The target was a cupin domain protein from Actinomycetes, and the binder was a 74-residue minibinder.

Target sequence: MSHTRIVVSSSQSTTPSERATGTFTGEAWRDGILGRQDGMSVADVHFSPCARTNWHTHEGGQLLFIRSGEGYVGDQHGGSRVVAGDVVWTPPGVRHWHGAAADRCMLHTAVSLLGVEWSDPVSDAEYTQGIEGSTTP

Starting binder sequence: MSEPKAEFARFYLYLLVKNYGLDKSRFESLPDFDDTEERLDFLERLGEETERRGAFADPAFAGLFEQLVRFLRR

Predicted structure:
């Protein structure tokens, strides 16, 4: 077990946001909030319209807190629309993606547990199918 | 209407503040993006601030600005 101390990530931080590349389509910008701690990390991700992650899994699962805007989360069963205030749980090993709607930005806080395994980009066709076939929770 | 436009403008402004030290007080009030003169004035001011701070030197940020310009005209 790791030695536990209270860690605070300041809301006053001036650490630059980083463009997310390689595992994202479109314009996405990431703020690291808490680096890896006991298998957990926290980041904010800002998505411009149409921007989205590649398909991926989290070994320990992932929580998303939708802070603003509108977007979609998708898995093998299709997409689900998400809006500000929503919370998303992706269980360990579930292959999924998330991103902004075609006509909206999205900001989410992501709490990622254990390792990540990135896969293929979400193609425009897959993205469109996820949006058009999505359900409202 | 303007809520999706305002949110994208705020996203861009957030990055200028965070990455390039913009004084956010210069942009606390967003224009009516459906008014062409207000929109163009806003974009001119935003472009000037982006350039003055050197942010256009980053191709990713320049690309984001271009996306914003196109989005605000919708």

No laboratory measurements were made: the structures and the effects on binding described here are all computational predictions.

### Round 1

The first replacement was Y14Q, made in the starting design, which served as the first reference. Y14 lies on helix 1 of the binder. Its side chain hydrogen-bonded to target D31 and packed against D31 and H46, both on strands.

Relative to the reference, Y14Q was predicted to make the binder a much poorer binder of the target, and the reference was unchanged. The model did not settle on a confident placement of the complex, so no new contacts can be read. Glutamine is polar but has no aromatic ring, and losing that ring beside H46 probably mattered.

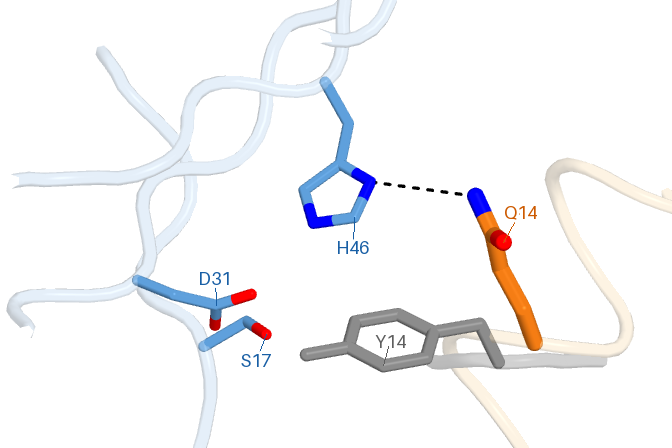
Close-up of Y14Q with target residues S17, D31 and H46; the old side chain is gray, the new one orange and the target blue. Dashes in these pictures mark polar contacts in a single prediction; the text goes by what most predictions agree on, which may be fewer bonds.

### Round 2

The replacement was E7A, also on helix 1 of the binder. E7 formed a salt bridge with target R104, hydrogen-bonded to the backbone of C105 and packed against C105, all in a target loop.

E7A — predicted call: much worse. The reference stayed as it was. Again the modelled complex had no trustworthy arrangement. Alanine carries no charge and cannot make either polar interaction through its side chain, which is the likeliest reason for the loss.

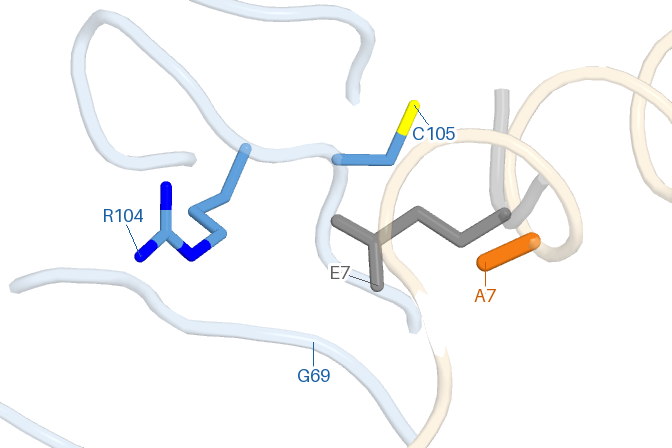
Close-up of E7A with target residues G69, R104 and C105.

### Round 3

The replacement was F71L, on helix 3 of the binder. F71 packed against target P49 and D103, two loop residues.

Swapped into the reference, the F71L change was predicted to impair binding to the target severely, and it was not carried forward. No confident placement emerged for the variant. Leucine is also hydrophobic but is smaller and lacks an aromatic ring, so it may have filled the space beside P49 less well.

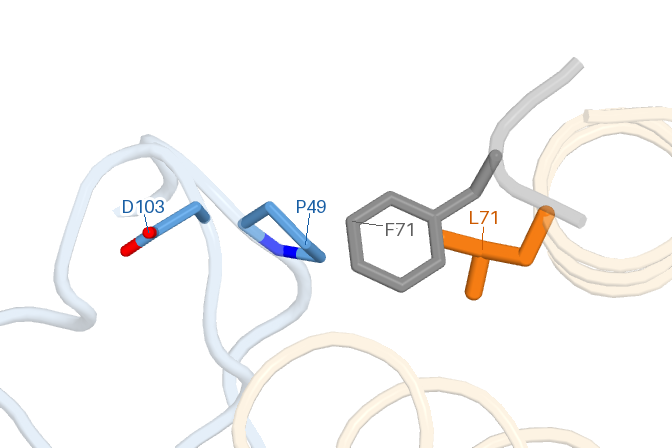
Close-up of F71L, with the variant laid onto the earlier design's pose, beside target residues P49 and D103.

### Round 4

The replacement was L64A, on helix 3. L64 packed against target E27, a loop residue.

It seems that L64A, when placed in the reference, was favorable to predicted binding, and the L64A design became the new reference. A64 kept only a marginal contact with E27. Elsewhere, binder N19 no longer packed against S17, and binder Q67 lost its hydrogen bonds to S48 and to the backbone of P49. The contacts therefore do not explain the gain. One tentative reading is that a greasy leucine gained little beside a charged glutamate.

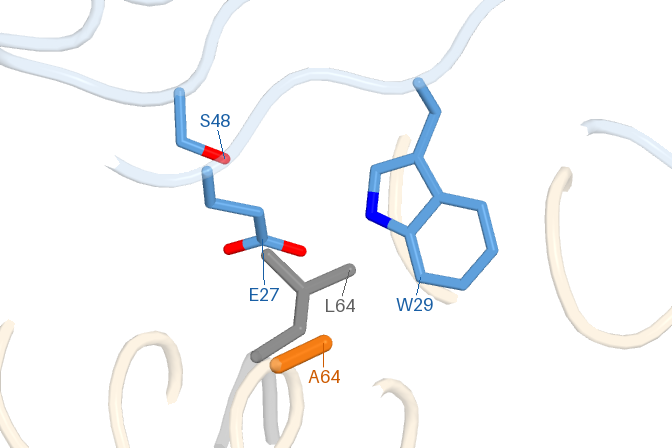
Close-up of L64A with target residues E27, W29 and S48.

### Round 5

The replacement was E7Q, returning to position 7 on helix 1. In the reference, E7 still had its salt bridge with R104, its hydrogen bond to the backbone of C105 and its packing against C105.

Relative to the reference, E7Q was predicted to make the binder a poorer binder of the target, and the reference was retained. Q7 still packed against C105, but both polar interactions were gone. Glutamine is close to glutamate in size but is neutral, so the missing charge opposite R104 is the probable cause.

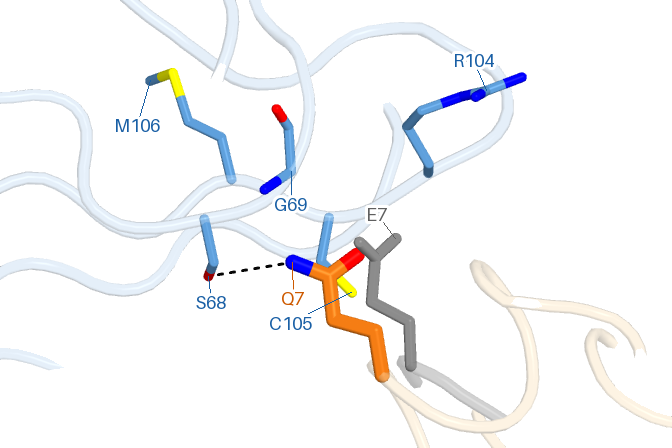
Close-up of E7Q with target residues S68, G69, R104, C105 and M106.

### Round 6

The replacement was F8Y, on helix 1. F8 packed against three target loop residues, S48, P49 and C105.

F8Y — predicted call: better. It was carried forward, so the reference now held L64A and F8Y. Y8 kept all three packing contacts and added a hydrogen bond to target E27. Tyrosine retains the aromatic ring of phenylalanine and brings a hydroxyl group, which probably accounts for the improvement.

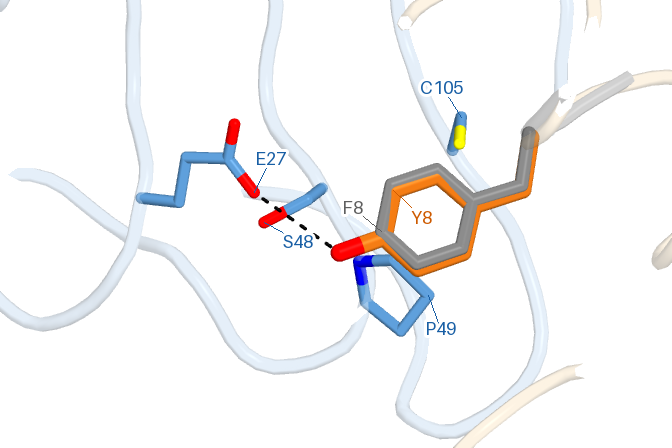
Close-up of F8Y with target residues E27, S48, P49 and C105.

### Round 7

The replacement was E7D. E7 held the same contacts as before: the salt bridge with R104, and the hydrogen bond and packing at C105.

Swapped into the reference, the E7D change was predicted to impair binding to the target, and the reference did not change. D7 kept the salt bridge with R104 but lost both interactions with C105. Aspartate has the same charge on a shorter side chain, so it seems that charge alone was not enough at this position and that reach also counted.

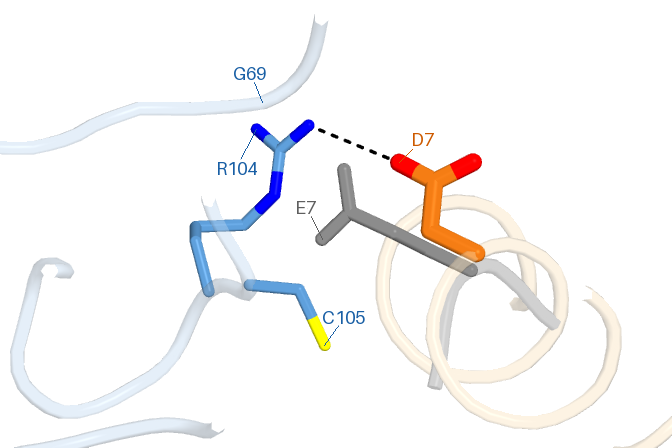
Close-up of E7D with target residues G69, R104 and C105.

### Round 8

The replacement was K18S, towards the end of helix 1's contact surface. The K18 side chain hydrogen-bonded to the backbone of target T15, in a loop.

It seems that K18S, when placed in the reference, was strongly unfavorable to predicted binding; the reference was kept. The model gave no dependable position for the variant complex. Serine is polar but much shorter than lysine, so it may have been unable to reach the T15 backbone.

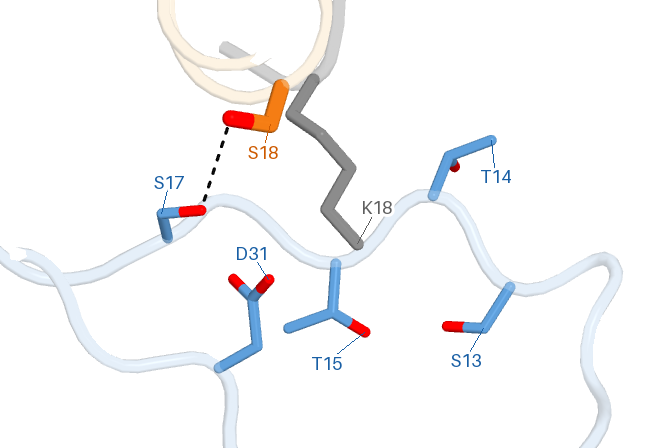
Close-up of K18S with target residues S13, T14, T15, S17 and D31.

### Round 9

The replacement was E7Y. E7 still bridged to R104 and both hydrogen-bonded to and packed against C105.

Relative to the reference, E7Y was predicted to make the binder a much poorer binder of the target, and it was set aside. The complex could not be placed with confidence. Tyrosine is bulky and carries no negative charge to pair with R104, and either property could have contributed.

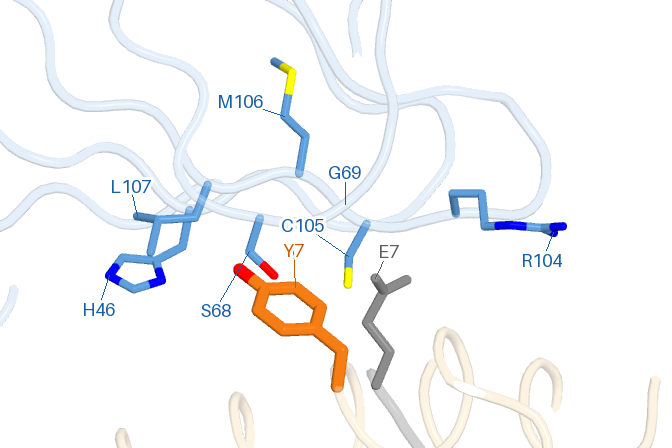
Close-up of E7Y with target residues including S68, G69, R104, C105 and L107.

### Round 10

The replacement was F61L, on helix 3. F61 packed against target W29, a strand residue.

F61L — predicted call: no real difference. The reference was left as it was. L61 still packed against W29, and binder K18 gained packing against target P16. Leucine and phenylalanine are both hydrophobic, and either appeared able to cover this part of the tryptophan.

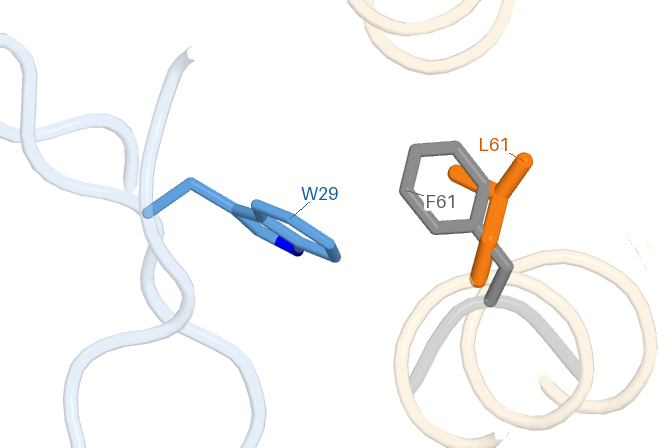
Close-up of F61L with target residue W29.

### Round 11

The replacement was E7W. E7 had its usual salt bridge with R104, hydrogen bond to the backbone of C105 and packing against C105.

Swapped into the reference, the E7W change was predicted to impair binding to the target severely, and the reference stood. W7 hydrogen-bonded to S68 and packed against S68, C105 and L107, but the salt bridge was absent. The new contacts evidently did not compensate in the prediction, plausibly because a large neutral side chain left R104 without its charged partner.

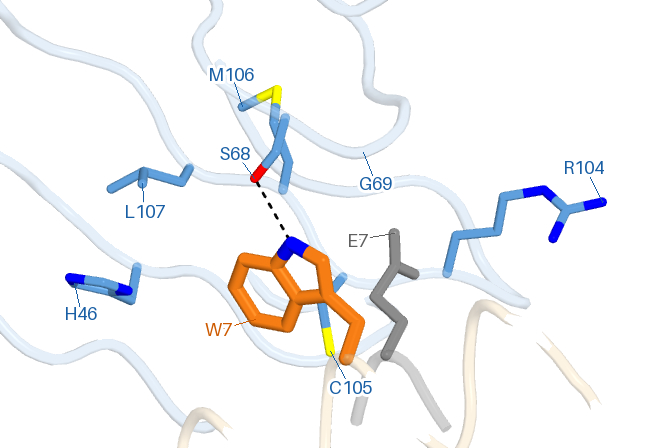
Close-up of E7W with target residues including S68, R104, C105 and L107.

### Round 12

The replacement was F11L, on helix 1. In the reference, F11 packed against target W29 and H46, both on strands.

It seems that F11L, when placed in the reference, was favorable to predicted binding. It was carried forward, giving a reference with L64A, F8Y and F11L. L11 packed against H46 but no longer against W29, so the contact list alone does not explain the gain. The smaller leucine may have relieved some crowding, though nothing in the contacts confirms this.

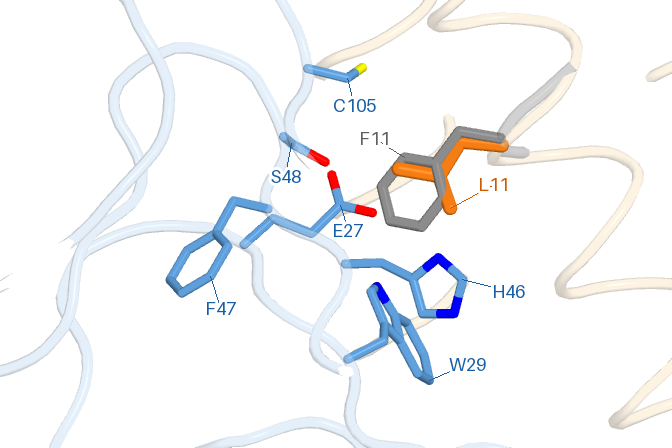
Close-up of F11L with target residues including W29, H46, S48 and C105.

### Round 13

The replacement was E7M. E7 retained its salt bridge with R104 and its two interactions with C105.

Relative to the reference, E7M was predicted to make the binder a poorer binder of the target, and the reference was not altered. M7 packed against S68, G69 and C105, but the salt bridge and hydrogen bond had gone. Methionine is long but uncharged, so extra packing seems to have been a poor exchange for the polar interactions.

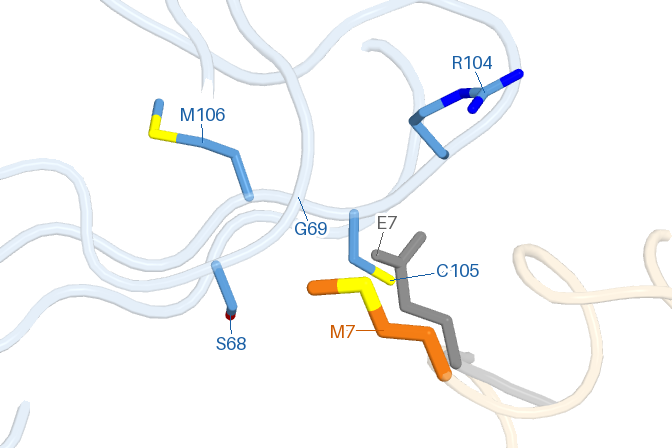
Close-up of E7M with target residues S68, G69, R104, C105 and M106.

### Round 14

The replacement was N19Q, on helix 1. N19 packed against target P16 and S17, and its side chain hydrogen-bonded to the backbone of S17, in a loop.

N19Q — predicted call: worse. The reference remained in place. Q19 packed against P16 only, having lost both interactions with S17. Glutamine has the same amide group on a longer side chain, and the extra length probably suited this spot less well.

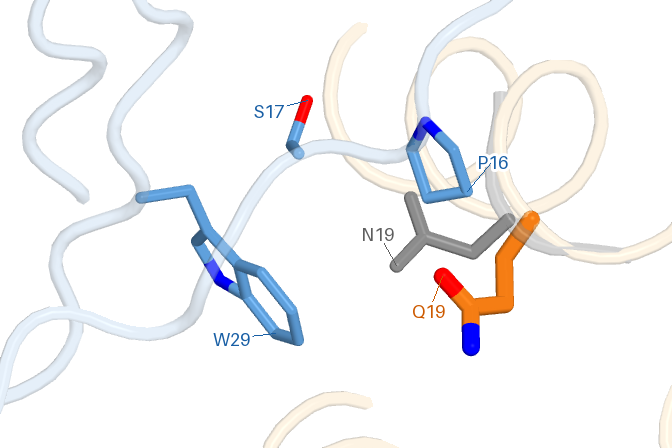
Close-up of N19Q with target residues P16, S17 and W29.

### Round 15

The replacement was F61W, on helix 3. F61 packed against target W29.

Swapped into the reference, the F61W change was predicted to impair binding to the target severely, and it was not adopted. W61 still packed against W29, and binder L11 gained packing against C105, but binder A60 lost its contacts with R19 and W29. The larger tryptophan may have pushed the neighboring part of helix 3 away from the target.

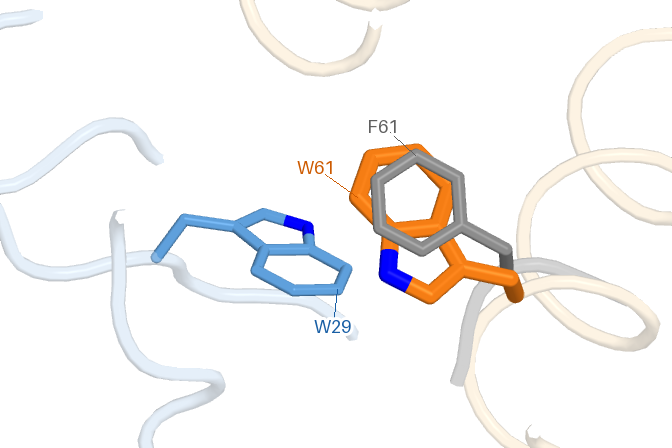
Close-up of F61W with target residue W29.

### Round 16

The replacement was L15F, on helix 1. L15 packed against target W29.

It seems that L15F, when placed in the reference, was unfavorable to predicted binding, and the reference was kept. F15 packed against S17, W29 and H46, and binder L11 gained packing against C105. The contacts increased, so they do not explain the decline; the bulk of the added ring is one possible cause.

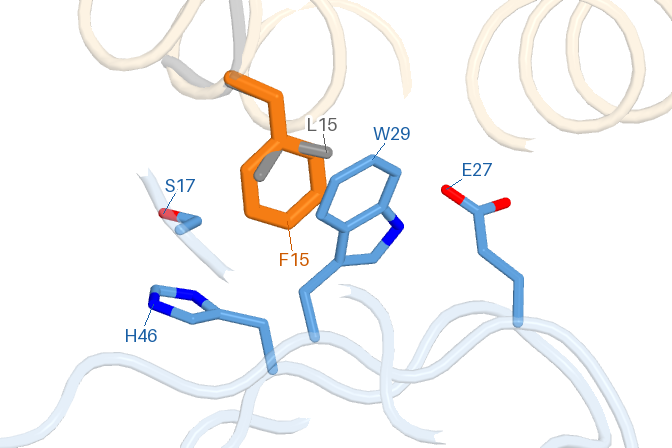
Close-up of L15F with target residues S17, E27, W29 and H46.

### Round 17

The replacement was N19I. N19 packed against P16 and S17 and hydrogen-bonded to the backbone of S17.

Relative to the reference, N19I was predicted to make the binder a much poorer binder of the target, and the reference was unchanged. I19 packed against S17 and W29, while binder A60 lost its contact with W29. Isoleucine's side chain cannot form hydrogen bonds, so the lost bond to the S17 backbone is a likely contributor.

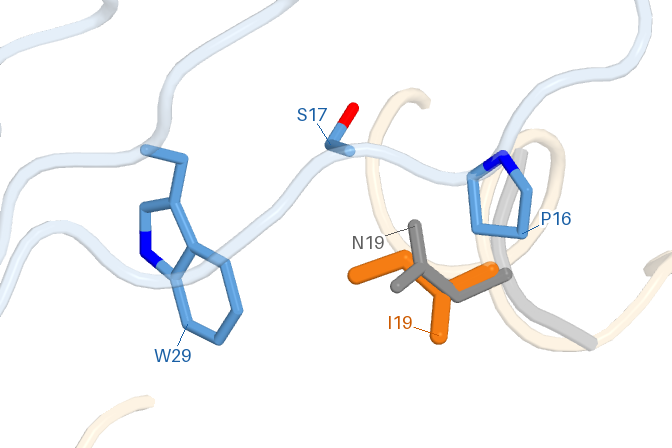
Close-up of N19I with target residues P16, S17 and W29.

### Final design and lessons

The best design overall carried L64A + F8Y + F11L and was predicted to bind far better than the starting design.

Final binder sequence: MSEPKAEYARLYLYLLVKNYGLDKSRFESLPDFDDTEERLDFLERLGEETERRGAFADPAFAGAFEQLVRFLRR

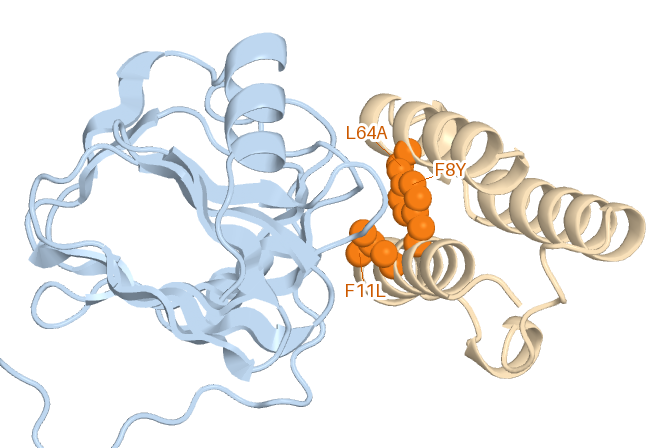
The whole final complex, with the target pale blue, the binder pale orange and the side chains that differ from the start shown as orange spheres.

The predictions favored a binder that meets the R104–C105 loop with a glutamate at position 7. Six substitutes there all did worse: aspartate kept the charge but not the C105 contacts, glutamine kept the packing but not the charge, and alanine, methionine, tyrosine and tryptophan had no charge to offer. Both negative charge and glutamate's length seem to be needed.

Along the rest of helix 1, the S13–S17 loop favored polar side chains of suitable length: lysine at 18 and asparagine at 19, each hydrogen-bonding to the target backbone. A short serine at 18, or a longer glutamine or greasy isoleucine at 19, is best avoided. Tyrosine suited position 14, beside D31 and H46, and position 8, where it could pack near P49 and also hydrogen-bond to E27.

Around W29 and H46, the predictions favored hydrophobic side chains of moderate size. Leucine was preferred to phenylalanine at 11 and 15, while at 61 the two were equivalent and tryptophan was much worse. On helix 3, phenylalanine at 71 was strongly preferred to leucine beside P49 and D103, and alanine was preferred to leucine at 64 near E27. The gains at 11 and 64 came with fewer contacts, so their causes remain uncertain. P4 and A60 also touched the target but were never replaced, so what those positions need is still open.